# Mutating a minibinder against a lipoyl-binding domain

The target is a lipoyl-binding domain-containing protein from Acidobacteriota.

Target sequence: MIIRAEWPGYVVGVLVSPGQEVEEDESLMLLEGTDSGHTPFYVSAPESGKIKRILLEEGDFAEEDDELLELAEME

Starting binder: SRLEEGLSPEERERRRELRRLFMELWIEFYRIARENGVSEEALARAYLEMLREFRRRGIIEPEELREMFRRHLERLLSQ

All structures and binding effects described here come from computational prediction, not laboratory measurement.

## Trial 1: E40I/R56Y

Q: How does E40I/R56Y affect the binder's affinity?

A: Predicted affinity drops sharply. On binder helix 2, E40 originally grazes target P40, and R56 forms a salt bridge with target D25. The variant has no reliable pose. Tyrosine cannot replace that charge pairing, though either mutation could be responsible.

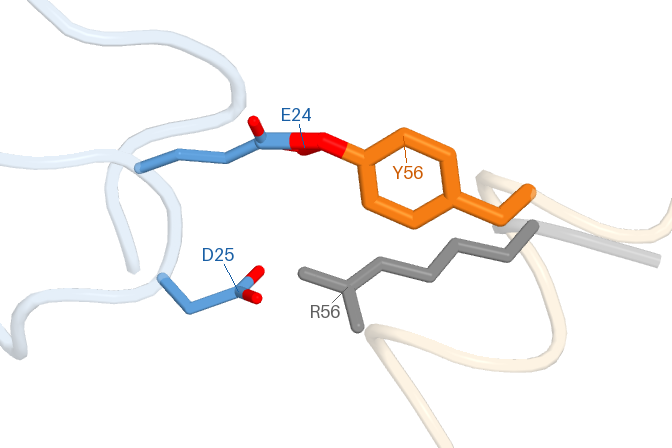
R56Y near target E24 and D25, with the old side chain gray, the new one orange and target residues blue. These views use one predicted model apiece and draw its polar contacts as dashes; only those that persist from model to model count as bonds in the text.

## Trial 2: R20N/R52H

Q: Does R20N/R52H raise, lower or preserve binding?

A: It lowers predicted binding. On helix 1, R20 packs against target W7 and pairs with target E64, while the shorter, neutral asparagine hardly reaches either. On helix 2, H52 trades a salt bridge to target D25 for a hydrogen bond. These acidic partners probably favor positive charge.

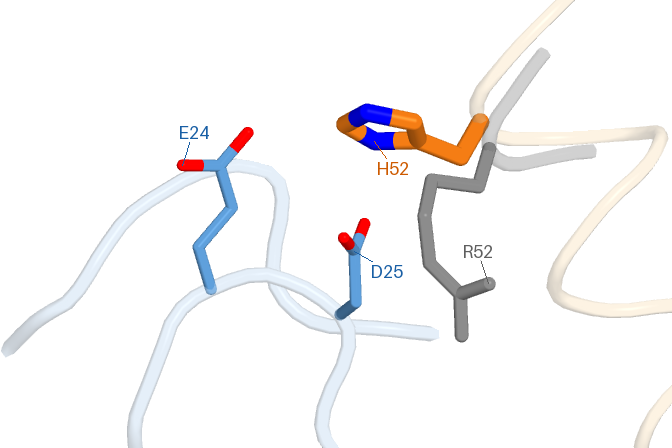
R52H beside target E24 and D25.

## Trial 3: L48F

Q: Is the L48F variant stronger or weaker than the working design?

A: Weaker, by prediction. Phenylalanine keeps this helix 2 position against target Y42 and adds target S44, but binder R52 stops packing against target D25. The larger ring may disturb its neighbors.

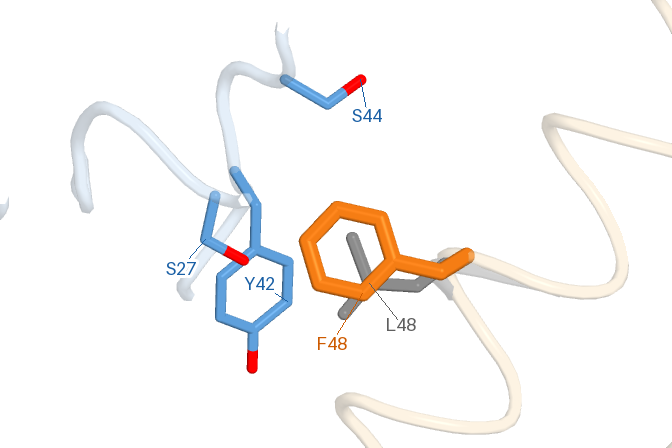
L48F with target S27, Y42 and S44.

## Trial 4: M23I/A44W

Q: What's the binding verdict on M23I/A44W?

A: Unfavorable: much weaker predicted binding. Binder M23 normally lies against target W7 and F41, and binder A44 against target Y42. Branching at 23 or bulk at 44 might spoil the fit, but the variant cannot be placed confidently enough to tell.

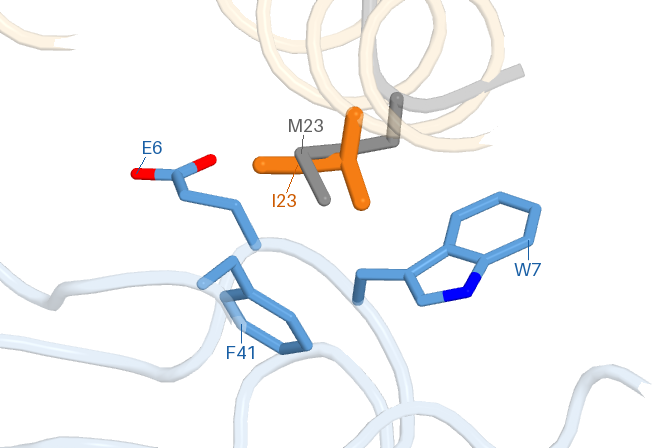
M23I near target E6, W7 and F41.

## Trial 5: M23L

Q: Does M23L affect how the binder binds?

A: It seems to: modelled binding weakens. Leucine on helix 1 still meets target W7 but loses target F41. Methionine's longer, flexible chain may be what spans both rings.

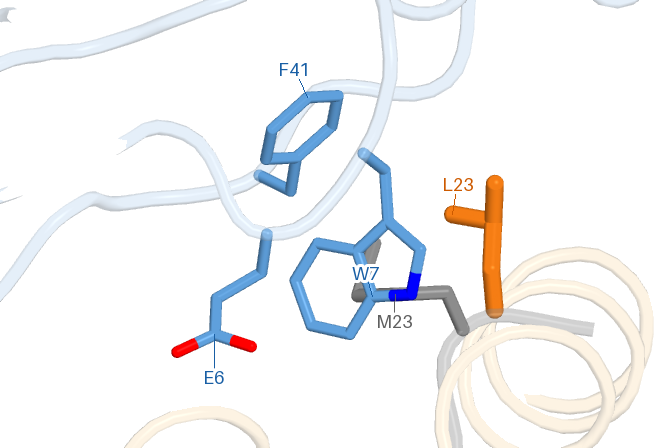
M23L near target E6, W7 and F41.

## Trial 6: I27R

Q: Does I27R hurt or help binding?

A: Neither, in the prediction. Arginine retains this helix 1 position's packing with target D35 and T39 while giving up target W7, so that last contact appears dispensable. The working design keeps isoleucine.

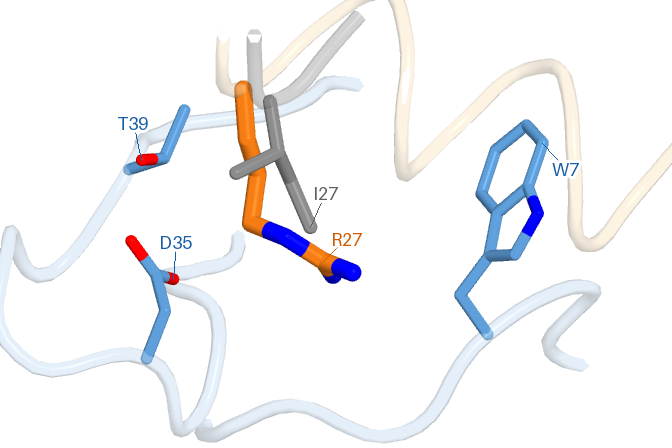
I27R with target W7, D35 and T39.

## Trial 7: Y30L/Y47I

Q: What does Y30L/Y47I do to affinity?

A: Computed affinity falls steeply, and no dependable pose emerges. Binder Y30 ordinarily covers target T39 and P40, while binder Y47 lies against target F41 and Y42, hydrogen bonding to the latter's backbone. Losing both rings plausibly removes too much packing surface.

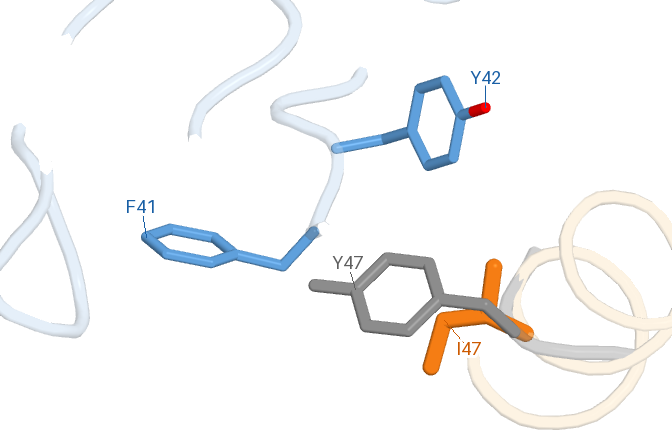
Y47I, overlaid on the earlier design's pose, near target F41 and Y42.

## Trial 8: Y30S

Q: Is binding raised, lowered or preserved by Y30S?

A: Lowered, the model predicts. Tyrosine on helix 1 rests on target T39 and P40, whereas serine only brushes T39. Aromatic rings pack well against proline, and serine is probably too small to substitute.

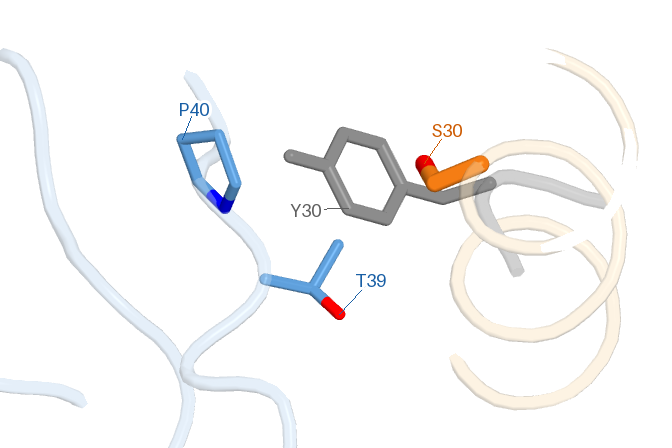
Y30S beside target T39 and P40.

## Trial 9: A44R

Q: Does A44R make a stronger or weaker binder than the working design?

A: A stronger one, by prediction, and A44R is carried forward. Both side chains pack from helix 2 against Y42 on a target strand. Arginine may cover more of the ring and suit this acidic target, though the unchanged contact partner leaves the cause open.

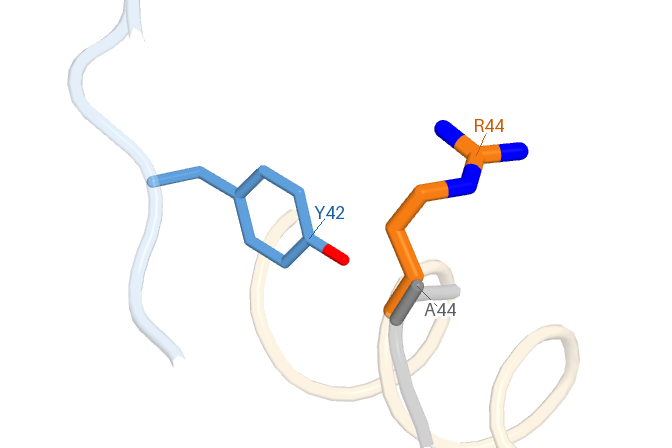
A44R against target Y42.

## Trial 10: E40F/Y47V

Q: What's the verdict on E40F/Y47V?

A: Unfavorable: computed binding is far weaker. Binder F40 now packs against target P40, but V47 has no stable contact, abandoning target F41 and Y42. That loss likely outweighs any gain at position 40.

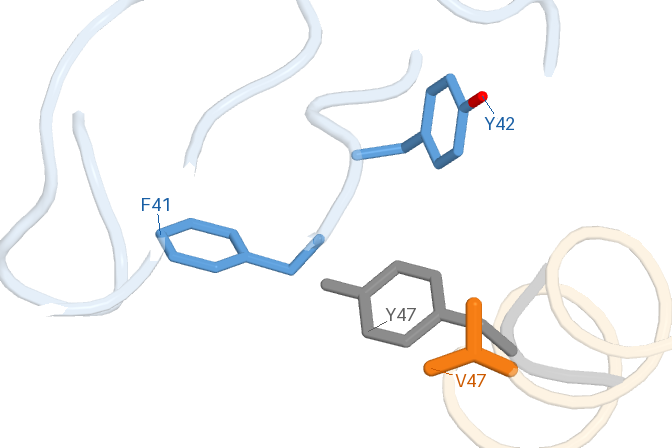
Y47V near target F41 and Y42.

## Trial 11: E10A/Y47F

Q: Does E10A/Y47F change binding?

A: It seems to: predicted binding improves, and both mutations join the working design. Without the hydroxyl, binder F47 loses the backbone hydrogen bond to target Y42 but contacts target W7 as well as F41 and Y42. Position 10 on helix 1 has no lasting contact either way. Aromatic packing is a plausible explanation, although neither mutation is tested alone.

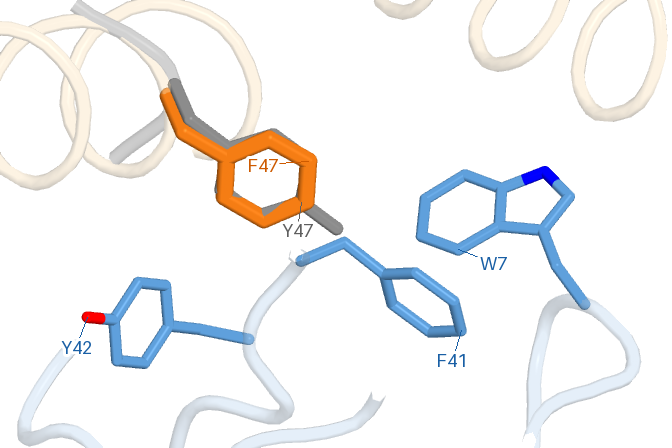
Y47F among target W7, F41 and Y42.

## Trial 12: L48I

Q: Does L48I help or hurt?

A: It hurts predicted binding badly. In the working design, L48 lightly touches target D25, S27, Y42 and S44. Isoleucine packs against D25 and S44, while binder R55 loses its hydrogen bond to target S44 and binder W26 leaves target T39. Branching near the backbone may shift how the helices sit.

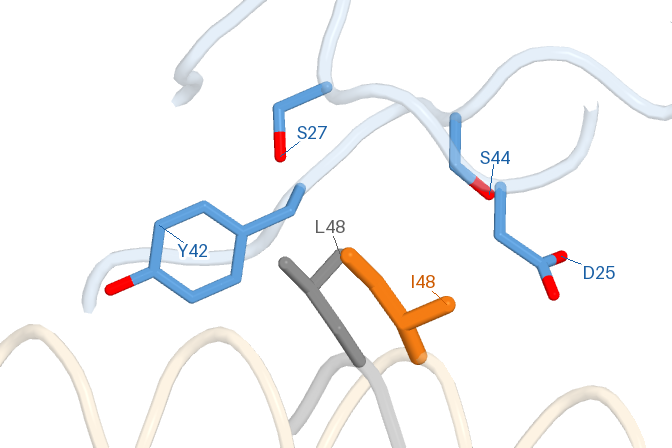
L48I with target D25, S27, Y42 and S44.

## Trial 13: I27A/R55E

Q: How does affinity respond to I27A/R55E?

A: Modelled affinity decreases greatly, leaving no trustworthy pose. R55 on helix 2 normally pairs with target E6 and hydrogen bonds to target S44. Glutamate could repel E6, while alanine at 27 could forfeit packing with target D35 and T39.

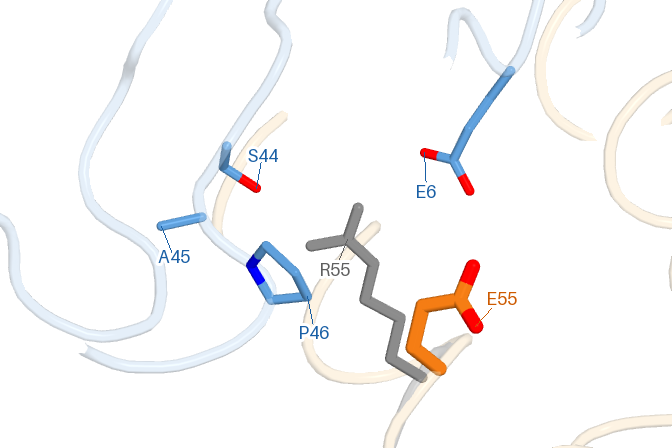
R55E, overlaid on the earlier design's pose, near target E6, S44, A45 and P46.

## Trial 14: R15Y

Q: Does R15Y raise, lower or preserve binding?

A: It raises predicted binding and enters the working design. R15 on helix 1 has no persistent target contact, and tyrosine only skims target E6. So light a touch does not explain the gain.

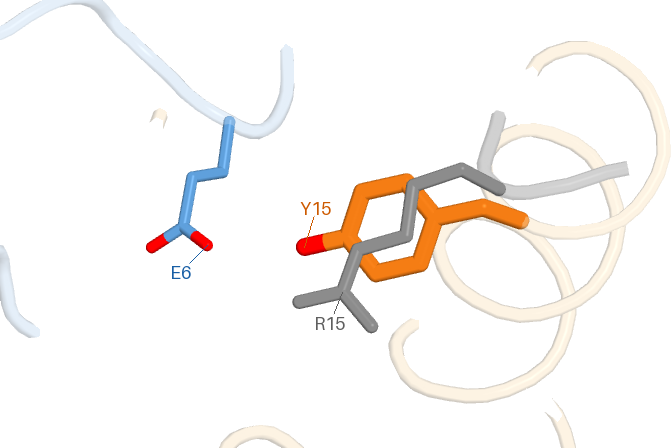
R15Y near target E6.

## Trial 15: Y15Q/F47P

Q: Is Y15Q/F47P stronger or weaker than the working design?

A: Far weaker, as computed, with no convincing pose. It removes binder Y15 from beside target E6 and binder F47 from target W7, F41 and Y42. Proline may also distort helix 2, since it cannot donate a backbone hydrogen bond.

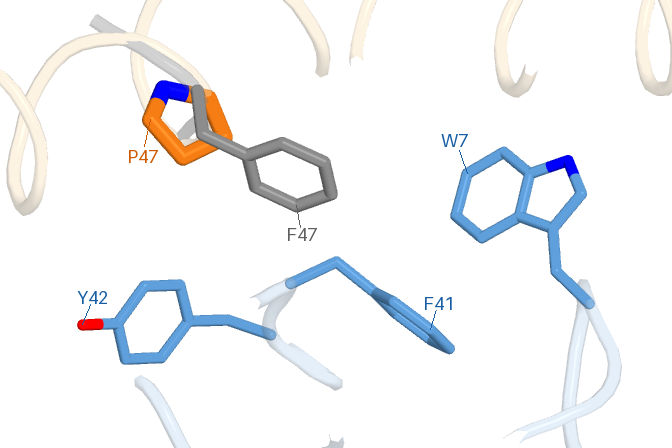
F47P, overlaid on the earlier design's pose, near target W7, F41 and Y42.

## Trial 16: F22W

Q: What's the binding verdict on F22W?

A: Unfavorable: weaker binding is predicted. Either ring on helix 1 packs against target W7, but the charge pairs rearrange. Binder R20 and R55 lose salt bridges to target E64 and E6, respectively, while binder Y15 and R19 gain polar contacts with E6. The larger ring may force a poor trade.

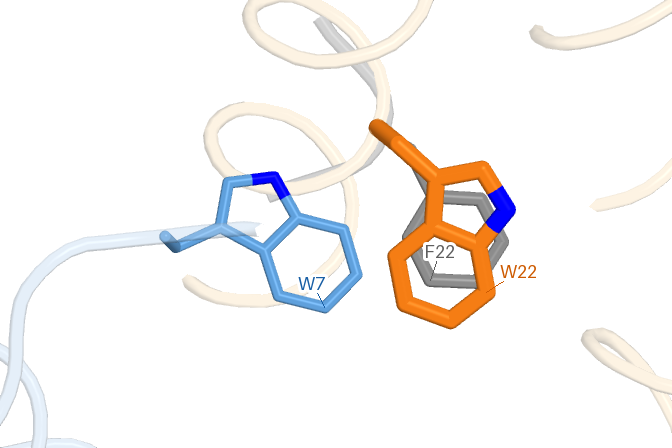
F22W against target W7.

## Trial 17: R44A/F47Y

Q: Does R44A/F47Y affect binding?

A: Apparently so: modelled binding weakens. Alanine still touches target Y42 but lacks the hydrogen bond that R44 makes to target S27 in the working design. Binder Y47 regains its bond to the Y42 backbone and loses target W7. This supports the R44 and F47 pair without separating their contributions.

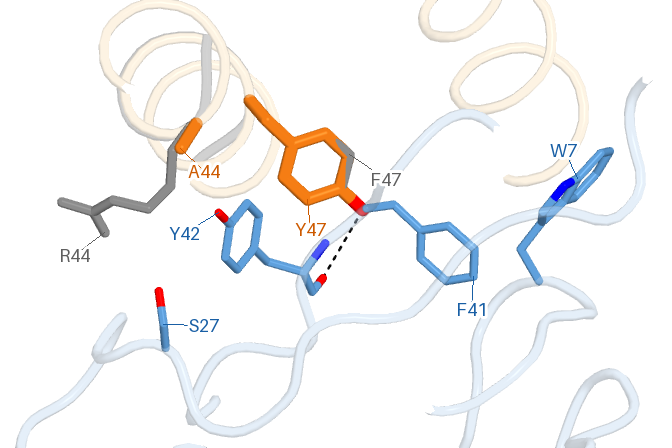
R44A/F47Y with target W7, S27, F41 and Y42.

## Trial 18: F47I

Q: Does F47I hurt or help binding?

A: It greatly hurts predicted binding. Phenylalanine reaches target W7, F41 and Y42, whereas isoleucine retains only F41. Hydrophobicity alone seems insufficient: every variant lacking an aromatic ring at binder position 47 fares far worse.

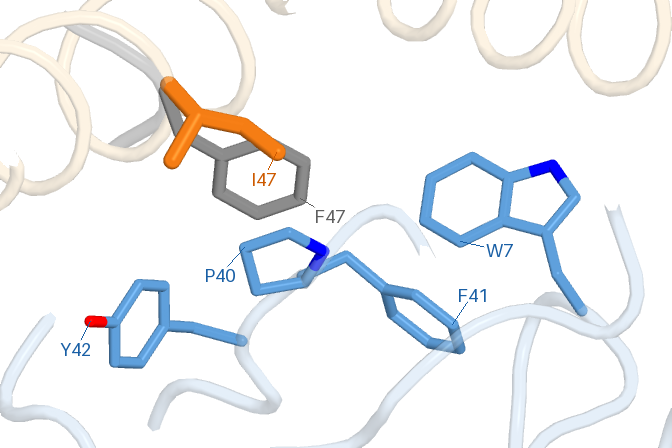
F47I with target W7, P40, F41 and Y42.

## The final design: E10A/R15Y/A44R/Y47F

The best design in the series is the one from trial 14, predicted to bind far better than the start.

Final binder: SRLEEGLSPAERERYRELRRLFMELWIEFYRIARENGVSEEALRRAFLEMLREFRRRGIIEPEELREMFRRHLERLLSQ

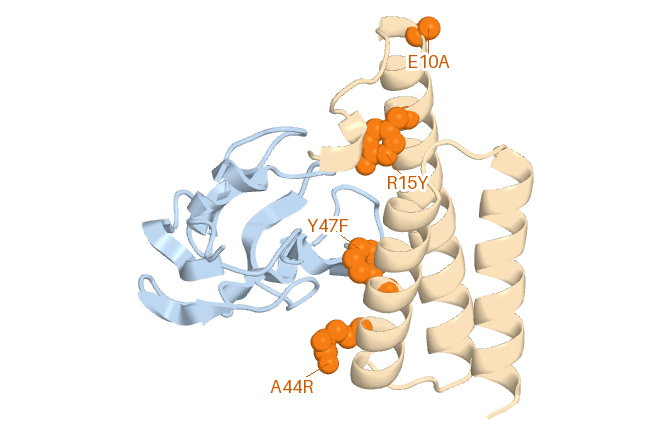
The final complex, with the target pale blue, the binder pale orange and the E10A/R15Y/A44R/Y47F side chains as orange spheres.

## What this target wants

The predictions favor close packing around target W7, F41 and Y42. On the binder, that means an aromatic ring at 47, phenylalanine in the best design, with methionine at 23 and phenylalanine over tryptophan at 22. Binder W26 and Y30 cover target T39 and P40, while position 27 accepts isoleucine or arginine. Tyrosine is favored at 15, for unclear reasons.

Around this core, the predictions favor arginines. Binder R44 meets target S27 and Y42, R52 pairs with target D25, and R55 engages target E6 and S44. Binder R16, R19 and R20 face the acidic patch at target E64 and D65, and binder R2 pairs with target E47 and E73. Of these arginines, only R44 is tested alone.

The changes to avoid are nonaromatic residues at 47, shrinking Y30, branched replacements for M23, and isoleucine or phenylalanine in place of L48. Removing or reversing positive charges that pair with the target's acids also looks risky.